Reshaping a minibinder for a winged helix-turn-helix protein

The target is a winged helix-turn-helix domain-containing protein from Oceanospirillaceae, or possibly one domain of it: MKRFTKKEHIIVHLIQRGQISSWEAIASYRHTRLSTVIHELRRAGASIKTVDEPHLGGTHARYLVLDRDSVINTLTPPMRERIEFLMKSANDGTY

The starting design is an 82-residue minibinder: SNELISKEFIEFLLANGIIDEEGFNELIKEAGKLNLKEAVKLMVKVVVATSDPPFSEKDIAEFERQAKSHFSYMLREFKRQQ

Here is the predicted structure of the unmutated complex.
């Protein structure tokens, strides 16, 4: 089995779902520092907006992808190939 | 209340992304046996036990606080939809 990092799973989630919350990052991917991943993607050119999670009391950030291609364009060719492979697995009935 | 959580509520948590498959698998074994507080603690235990690297004590405490809030909110929503 190919090992995928927590960051790679989060990138797939962002590309496929267009958004992710801090809660989802912990509960699904065990990643406690989602803001670090978002910062790195933004520095690389990804267009992502931060909003408060209103129905959860506003204590969690939710990150909305404004342009899916902007996330894809942050990826090197090897990383893009890995992400595309992971996305094919997700489409076939993830989990 | 000291109401016991049902199988259907646990399924509702999974469907809404509040728990993952690992949390679901452990909680479903205890359906009808745990109140909300106990269910939160079990889910937190599962998430912490499956984390590498380990969560810090501060992160565990914050995660548990947030889990209580999420589970409580979802129980209200579950009941509203019944």
């Amino acid at each position: 089995m190919k090992r995928f990092t927590k960051k790679e799973h989060i990138i797939v989630h962002l590309i496929q779902r267009g958004q992710i919350s801090s809660w989802e990052a912990i509960a699904s991917y065990r990643h406690t520092r989602l803001s670090t991943v978002i910062h790195e993607l933004r520095r690389a050119g990804a267009s992502i907006k931060t909003v408060d999670e209103p129905h959860l009391g506003g204590t969690h950030a939710r990150y909305l992808v404004l342009d899916r291609d902007s996330v894809i364009n942050t990826l090197t060719p090897p990383m893009r190939e890995r992400i595309e492979f992971l996305m094919k697995s997700a489409n076939d009935g993830t989990y | 209340s000291n109401e016991l959580i049902s199988k259907e509520f646990i399924e509702f948590l999974l469907a809404n992304g509040i728990i993952d498959e690992e949390g679901f698998n452990e909680l479903i074994k205890e359906a009808g046996k745990l109140n909300l507080k106990e269910a939160v603690k079990l889910m937190v235990k599962v998430v912490v036990a499956t984390s590498d690297p380990p969560f810090s004590e501060k992160d565990i405490a914050e995660f548990e606080r947030q889990a209580k809030s999420h589970f409580s909110y979802m129980l209200r929503e579950f009941k509203r939809q019944q």

The site on the target offers the hydrophobic side chains of W23 and I26, the positive charges of K6, R30 and R33, and a stretch that includes H55, L56 and H60. The binder meets it mainly with its third and fourth helices and nearby loops. Each design makes substitutions in the template, meaning the best design so far. All structures and binding outcomes here are computed, not measured.

1. Are D20V and Q66S together good or bad for predicted binding? Bad. In the template, loop residue D20 forms a salt bridge with target R30, while Q66 in helix 4 lies against target W23 and H60. Valine removes the charge and serine shortens the reach. Either could matter, but the variant has no reliable pose to inspect.

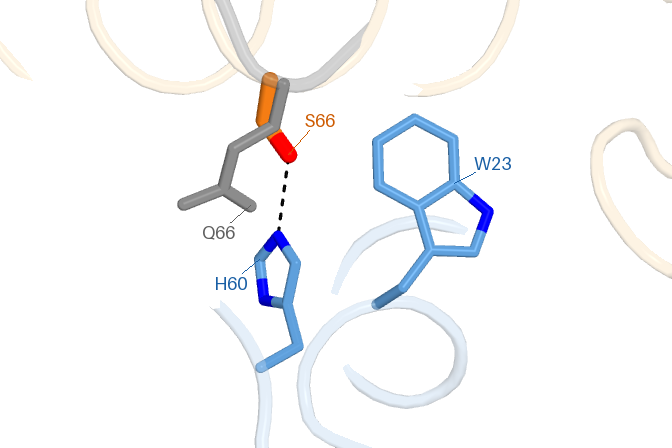
Q66S near target W23 and H60, with the old side chain in gray, the new one in orange and target residues in blue. The close-ups each come from a single predicted structure, whose polar contacts are dashed; some don't hold up in repeat predictions, and the text doesn't count them.

2. How does F63R affect the computed favourability of binding? It goes down. F63, in helix 4, rests on target W23 and I26. The arginine version cannot be placed with confidence, plausibly because a charge is costly to bury against these hydrophobic side chains.

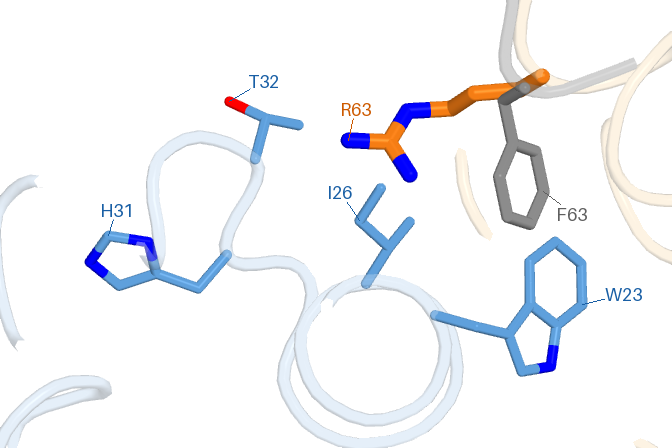
F63R laid onto the template's pose, with target W23, I26, H31 and T32.

3. Is the target expected to be bound less tightly after E21Y, V47Q and F63W? Yes, less tightly. E21 in helix 2 has no steady partner, V47 in helix 3 touches target R30, and F63 meets target W23 and I26. No dependable pose emerges. Polarity at 47 or extra bulk at 63 could be responsible, but their effects cannot be separated.

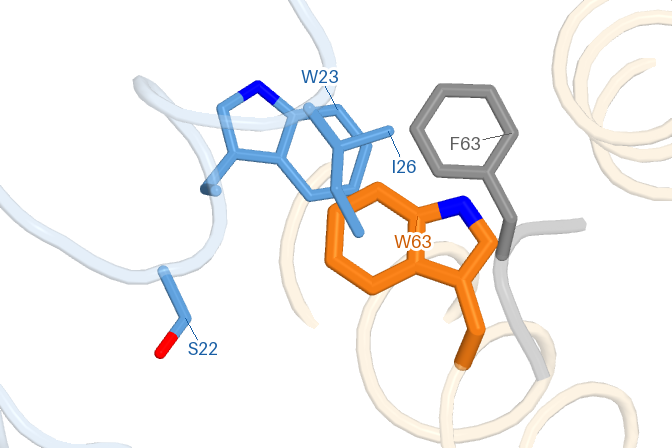
F63W beside target S22, W23 and I26.

4. What is the predicted verdict on E21W: tighter, looser or the same? About the same, so the template stays. Neither glutamate nor tryptophan makes steady contact from this helix 2 position, which probably explains why so large a chemical change matters so little.

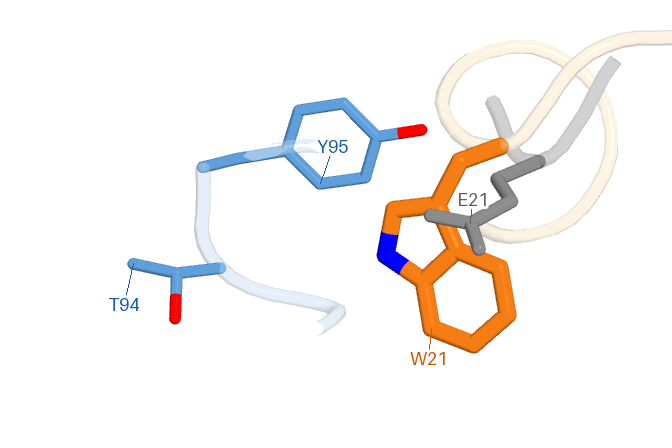
E21W shown with target T94 and Y95.

5. Do E21L, F63R and Q66T count as affinity-enhancing, affinity-reducing or neutral? Affinity-reducing, by prediction. Both F63 and Q66 touch target W23 in the template, and the variant's placement is uncertain. Since F63R is unfavourable alone, it may account for the loss without the other two.

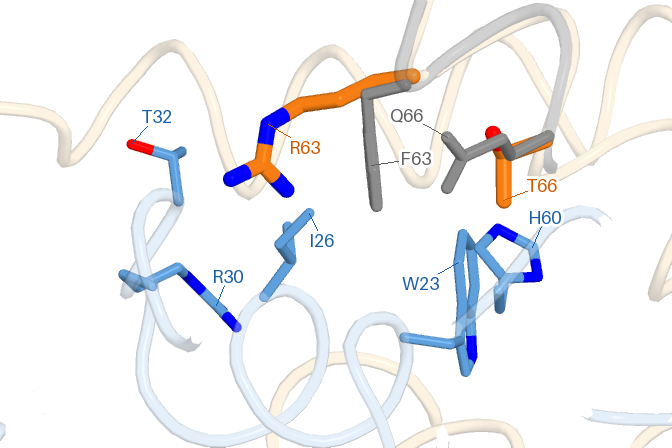
F63R and Q66T overlaid on the template's pose, near target W23, I26 and H60.

6. Is pairing F24Y with F63V good or bad for modelled binding? Good, by a wide margin, and this design becomes the template. Position 24 in helix 2 makes no steady contact before or after. V63 keeps target I26 but gives up target W23, and the pose shifts. Binder V47 now reaches that tryptophan, while binder D59 packs against and hydrogen bonds to target T32. The binder also loses its D20 salt bridge, M43's contact with target W23 and F55's with target I26. A smaller residue at 63 may let the helices settle more favourably, though F24Y could contribute.

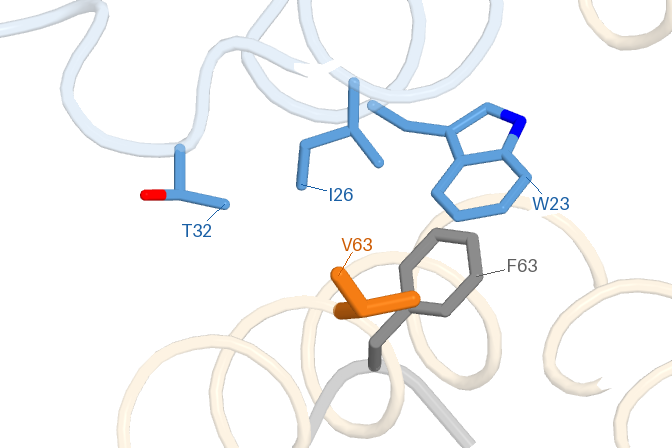
F63V with target W23, I26 and T32.

7. What happens to the computed favourability of binding with I18V, T50I and E62K? It falls sharply. Loop residue I18 lies against target W23 and hydrogen bonds to it through the backbone, T50 in helix 3 hydrogen bonds to target R30, and E62 in helix 4 only grazes the site. The new contacts are uncertain, but isoleucine lacks threonine's hydroxyl, and lysine brings positive charge to an already positive region. Either may hurt, as may the shorter side chain at 18.

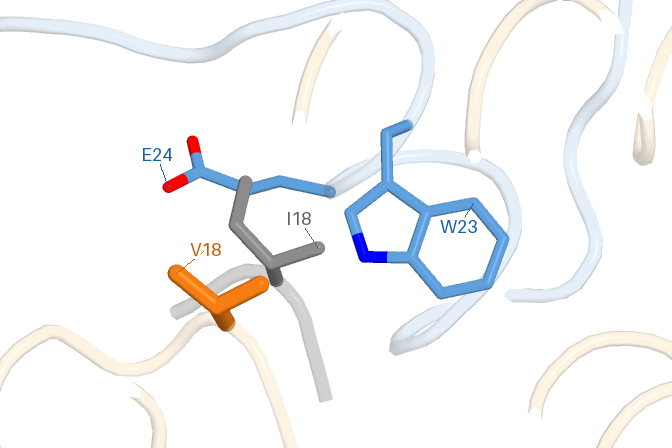
I18V next to target W23 and E24.

8. Should we expect a looser hold on the target after I18V, V63T and Q66R? Yes, much looser, with no trustworthy pose. In the template, all three positions touch target W23, I26 or both. Trimming one side chain, making another polar and charging the third probably suits this hydrophobic patch poorly, although no single culprit is isolated.

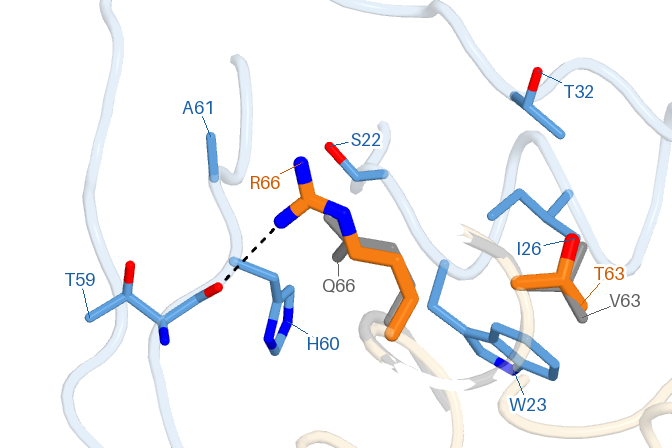
Q66R and V63T among target residues including S22, W23, I26 and H60.

9. Tighter, looser or the same: what is predicted for V47D with R76V? Far looser. V47 sits against target W23 and R30, whereas R76 in helix 4 just brushes target P54, H55 and L56. Aspartate might seem a natural partner for target R30, but no convincing arrangement appears. The cost of burying its charge is one possible reason.

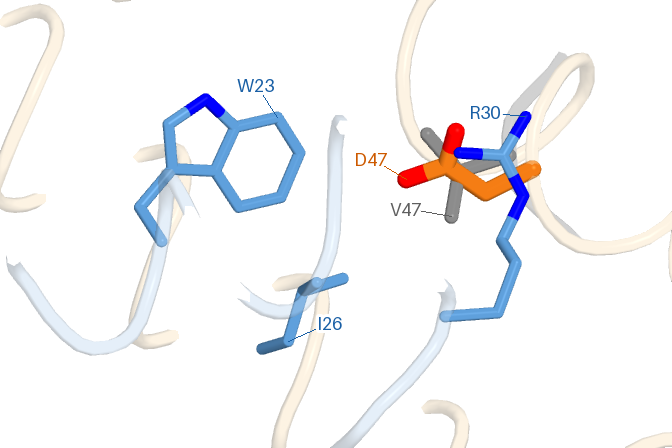
V47D laid onto the template's pose, with target W23, I26 and R30.

10. Does V63Y enhance, reduce or preserve predicted affinity? It reduces it greatly. Tyrosine keeps target I26 and adds target W23, and the binder's D20 salt bridge returns. However, binder V47 loses target W23, Q66 loses target S22, and S69 loses its hydrogen bond to target H55. A large ring here seems to undo part of the rearrangement in design 6.

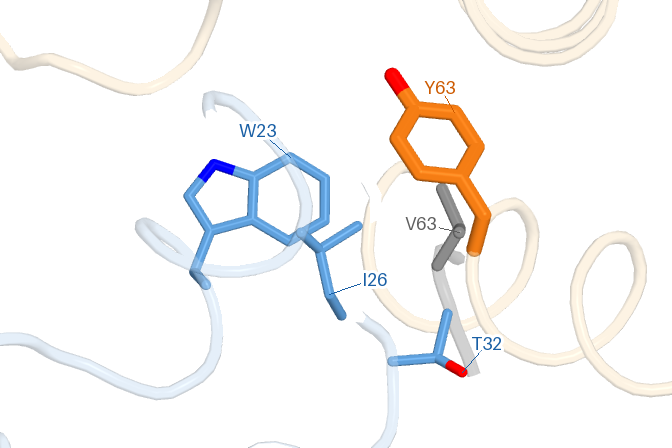
V63Y beside target W23, I26 and T32.

11. Are D59S and V63M good or bad for computed binding? Bad. D59 in helix 4 hydrogen bonds to target T32 and forms a salt bridge with target R33, while serine scarcely reaches the threonine. M63 still touches target I26, but binder I18 and V47 stop packing against target W23. The missing charge and the longer side chain are both plausible causes.

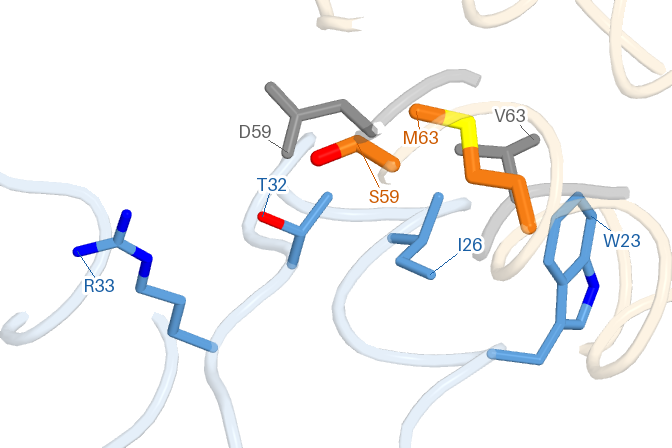
V63M and D59S with target W23, I26, T32 and R33.

12. How does the modelled favourability of binding respond to V46I, S51A and Q66E? It goes up, and all three enter the template. Position 46 in helix 3 still has no steady contact, loop position 51 still skims target R30, and E66 meets target S22, W23 and I26 just as glutamine does. The gains lie elsewhere: binder D20 pairs with target R30, M43 returns to target W23, and E62 settles on target I26. These contacts do not reveal which substitution helps.

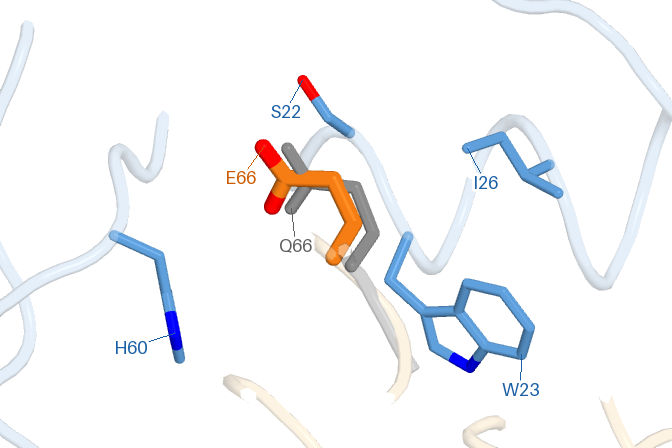
Q66E near target S22, W23, I26 and H60.

13. Is the target predicted to be held less tightly after S69F? Yes, less tightly. From helix 4, serine hydrogen bonds to target H55 and H60. Phenylalanine leans on the latter but has no hydroxyl to offer, and binder H70 also loses its hold on target S21. A small polar residue appears to suit these histidines better.

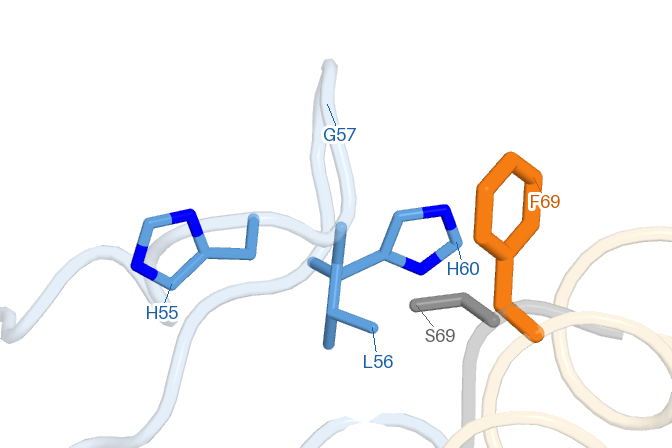
S69F with target H55, L56, G57 and H60.

14. What is the computed verdict on A67V: tighter, looser or unchanged? Much looser. A67 in helix 4 sits directly against target W23, and the valine version finds no reliable pose. There is probably no room for a branched side chain, and valine is also less inclined to form a helix.

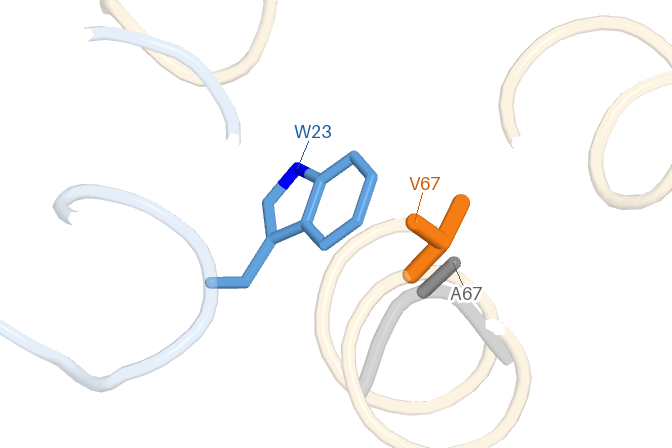
A67V overlaid on the template's pose beside target W23.

15. Is R76E affinity-enhancing, affinity-reducing or neutral? Strongly enhancing in the prediction, so it is carried forward. Arginine makes only glancing contact with target P54. Glutamate lies against target H55 and L56 and hydrogen bonds to the leucine's backbone, while binder S72 takes over from S69 in packing against that histidine. A carboxylate can accept a hydrogen bond from a backbone NH, which may secure this end of helix 4.

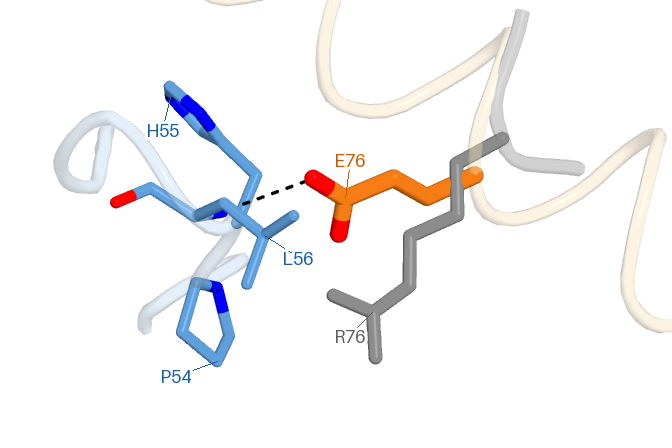
R76E beside target P54, H55 and L56.

16. Is M43F good or bad for predicted binding? Bad. Methionine in helix 3 touches target W23, and phenylalanine keeps that contact while adding target A27. Yet binder E62 loses its packing with target I26 and T32 and its hydrogen bond to the backbone of target R33. The rigid ring may gain local contact at the expense of the wider fit.

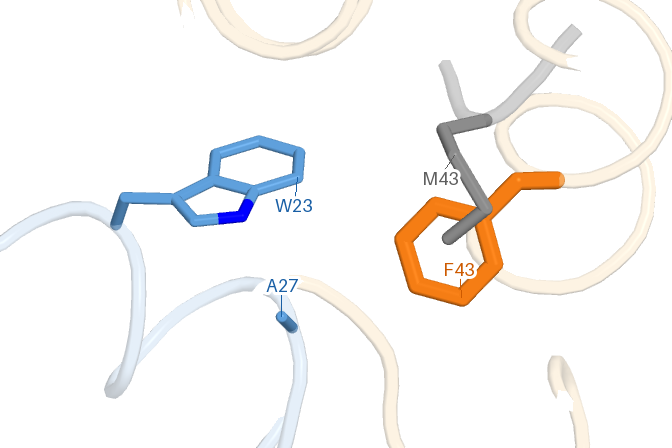
M43F with target W23 and A27.

17. How do N16R, I18T and E66L change the computed favourability of binding? It drops steeply. Position 16 in helix 1 hardly meets target E24 either way. T18 keeps the backbone hydrogen bond to target W23 but loses the packing, L66 loses target I26, and binder E62 gives up the same contacts as in design 16. A poorer fit around the hydrophobic patch is a likely explanation, though the substitutions are not tested separately.

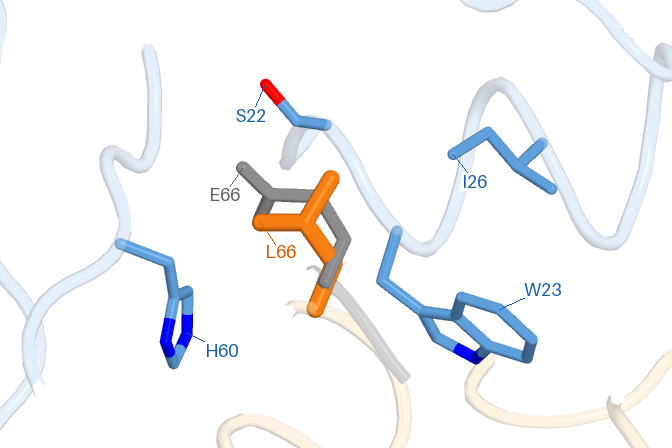
E66L near target S22, W23, I26 and H60.

The best design overall is design 15, which carries F24Y, V46I, S51A, F63V, Q66E and R76E. Its interface is modelled with confidence, and it is predicted to bind far better than the start.

Its sequence is: SNELISKEFIEFLLANGIIDEEGYNELIKEAGKLNLKEAVKLMVKIVVATADPPFSEKDIAEVEREAKSHFSYMLEEFKRQQ

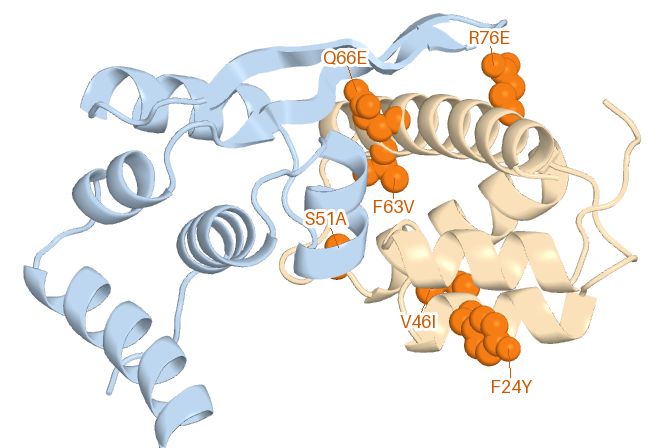
The final complex, with the target in pale blue, the binder in pale orange and side chains that differ from the start as orange spheres.

The predictions favour a close, uncrowded fit around target W23 and I26. On the binder, that means isoleucine at 18, flexible methionine at 43, tiny alanine at 67 and compact valine at 63, supported by E62, E66, H70 and F71. Around this core, binder V47, T50 and F55 hold target R30, the backbone hydrogen bond from D52 reaches target K6, and acidic D59 engages target T32 and R33. Along target H55, L56 and H60, the preference is for hydrogen bonding partners, serine at binder position 69 and glutamate at 76, with S72 and Y73 packing alongside.

The clearest things to avoid in the binder are arginine or tyrosine at 63, valine at 67, and phenylalanine at 43 or 69. Replacing I18, V47, T50 or D59 also looks risky, although that evidence comes only from combined substitutions. On this target, a bulkier side chain can add a contact and still lower predicted affinity, apparently by disturbing contacts elsewhere.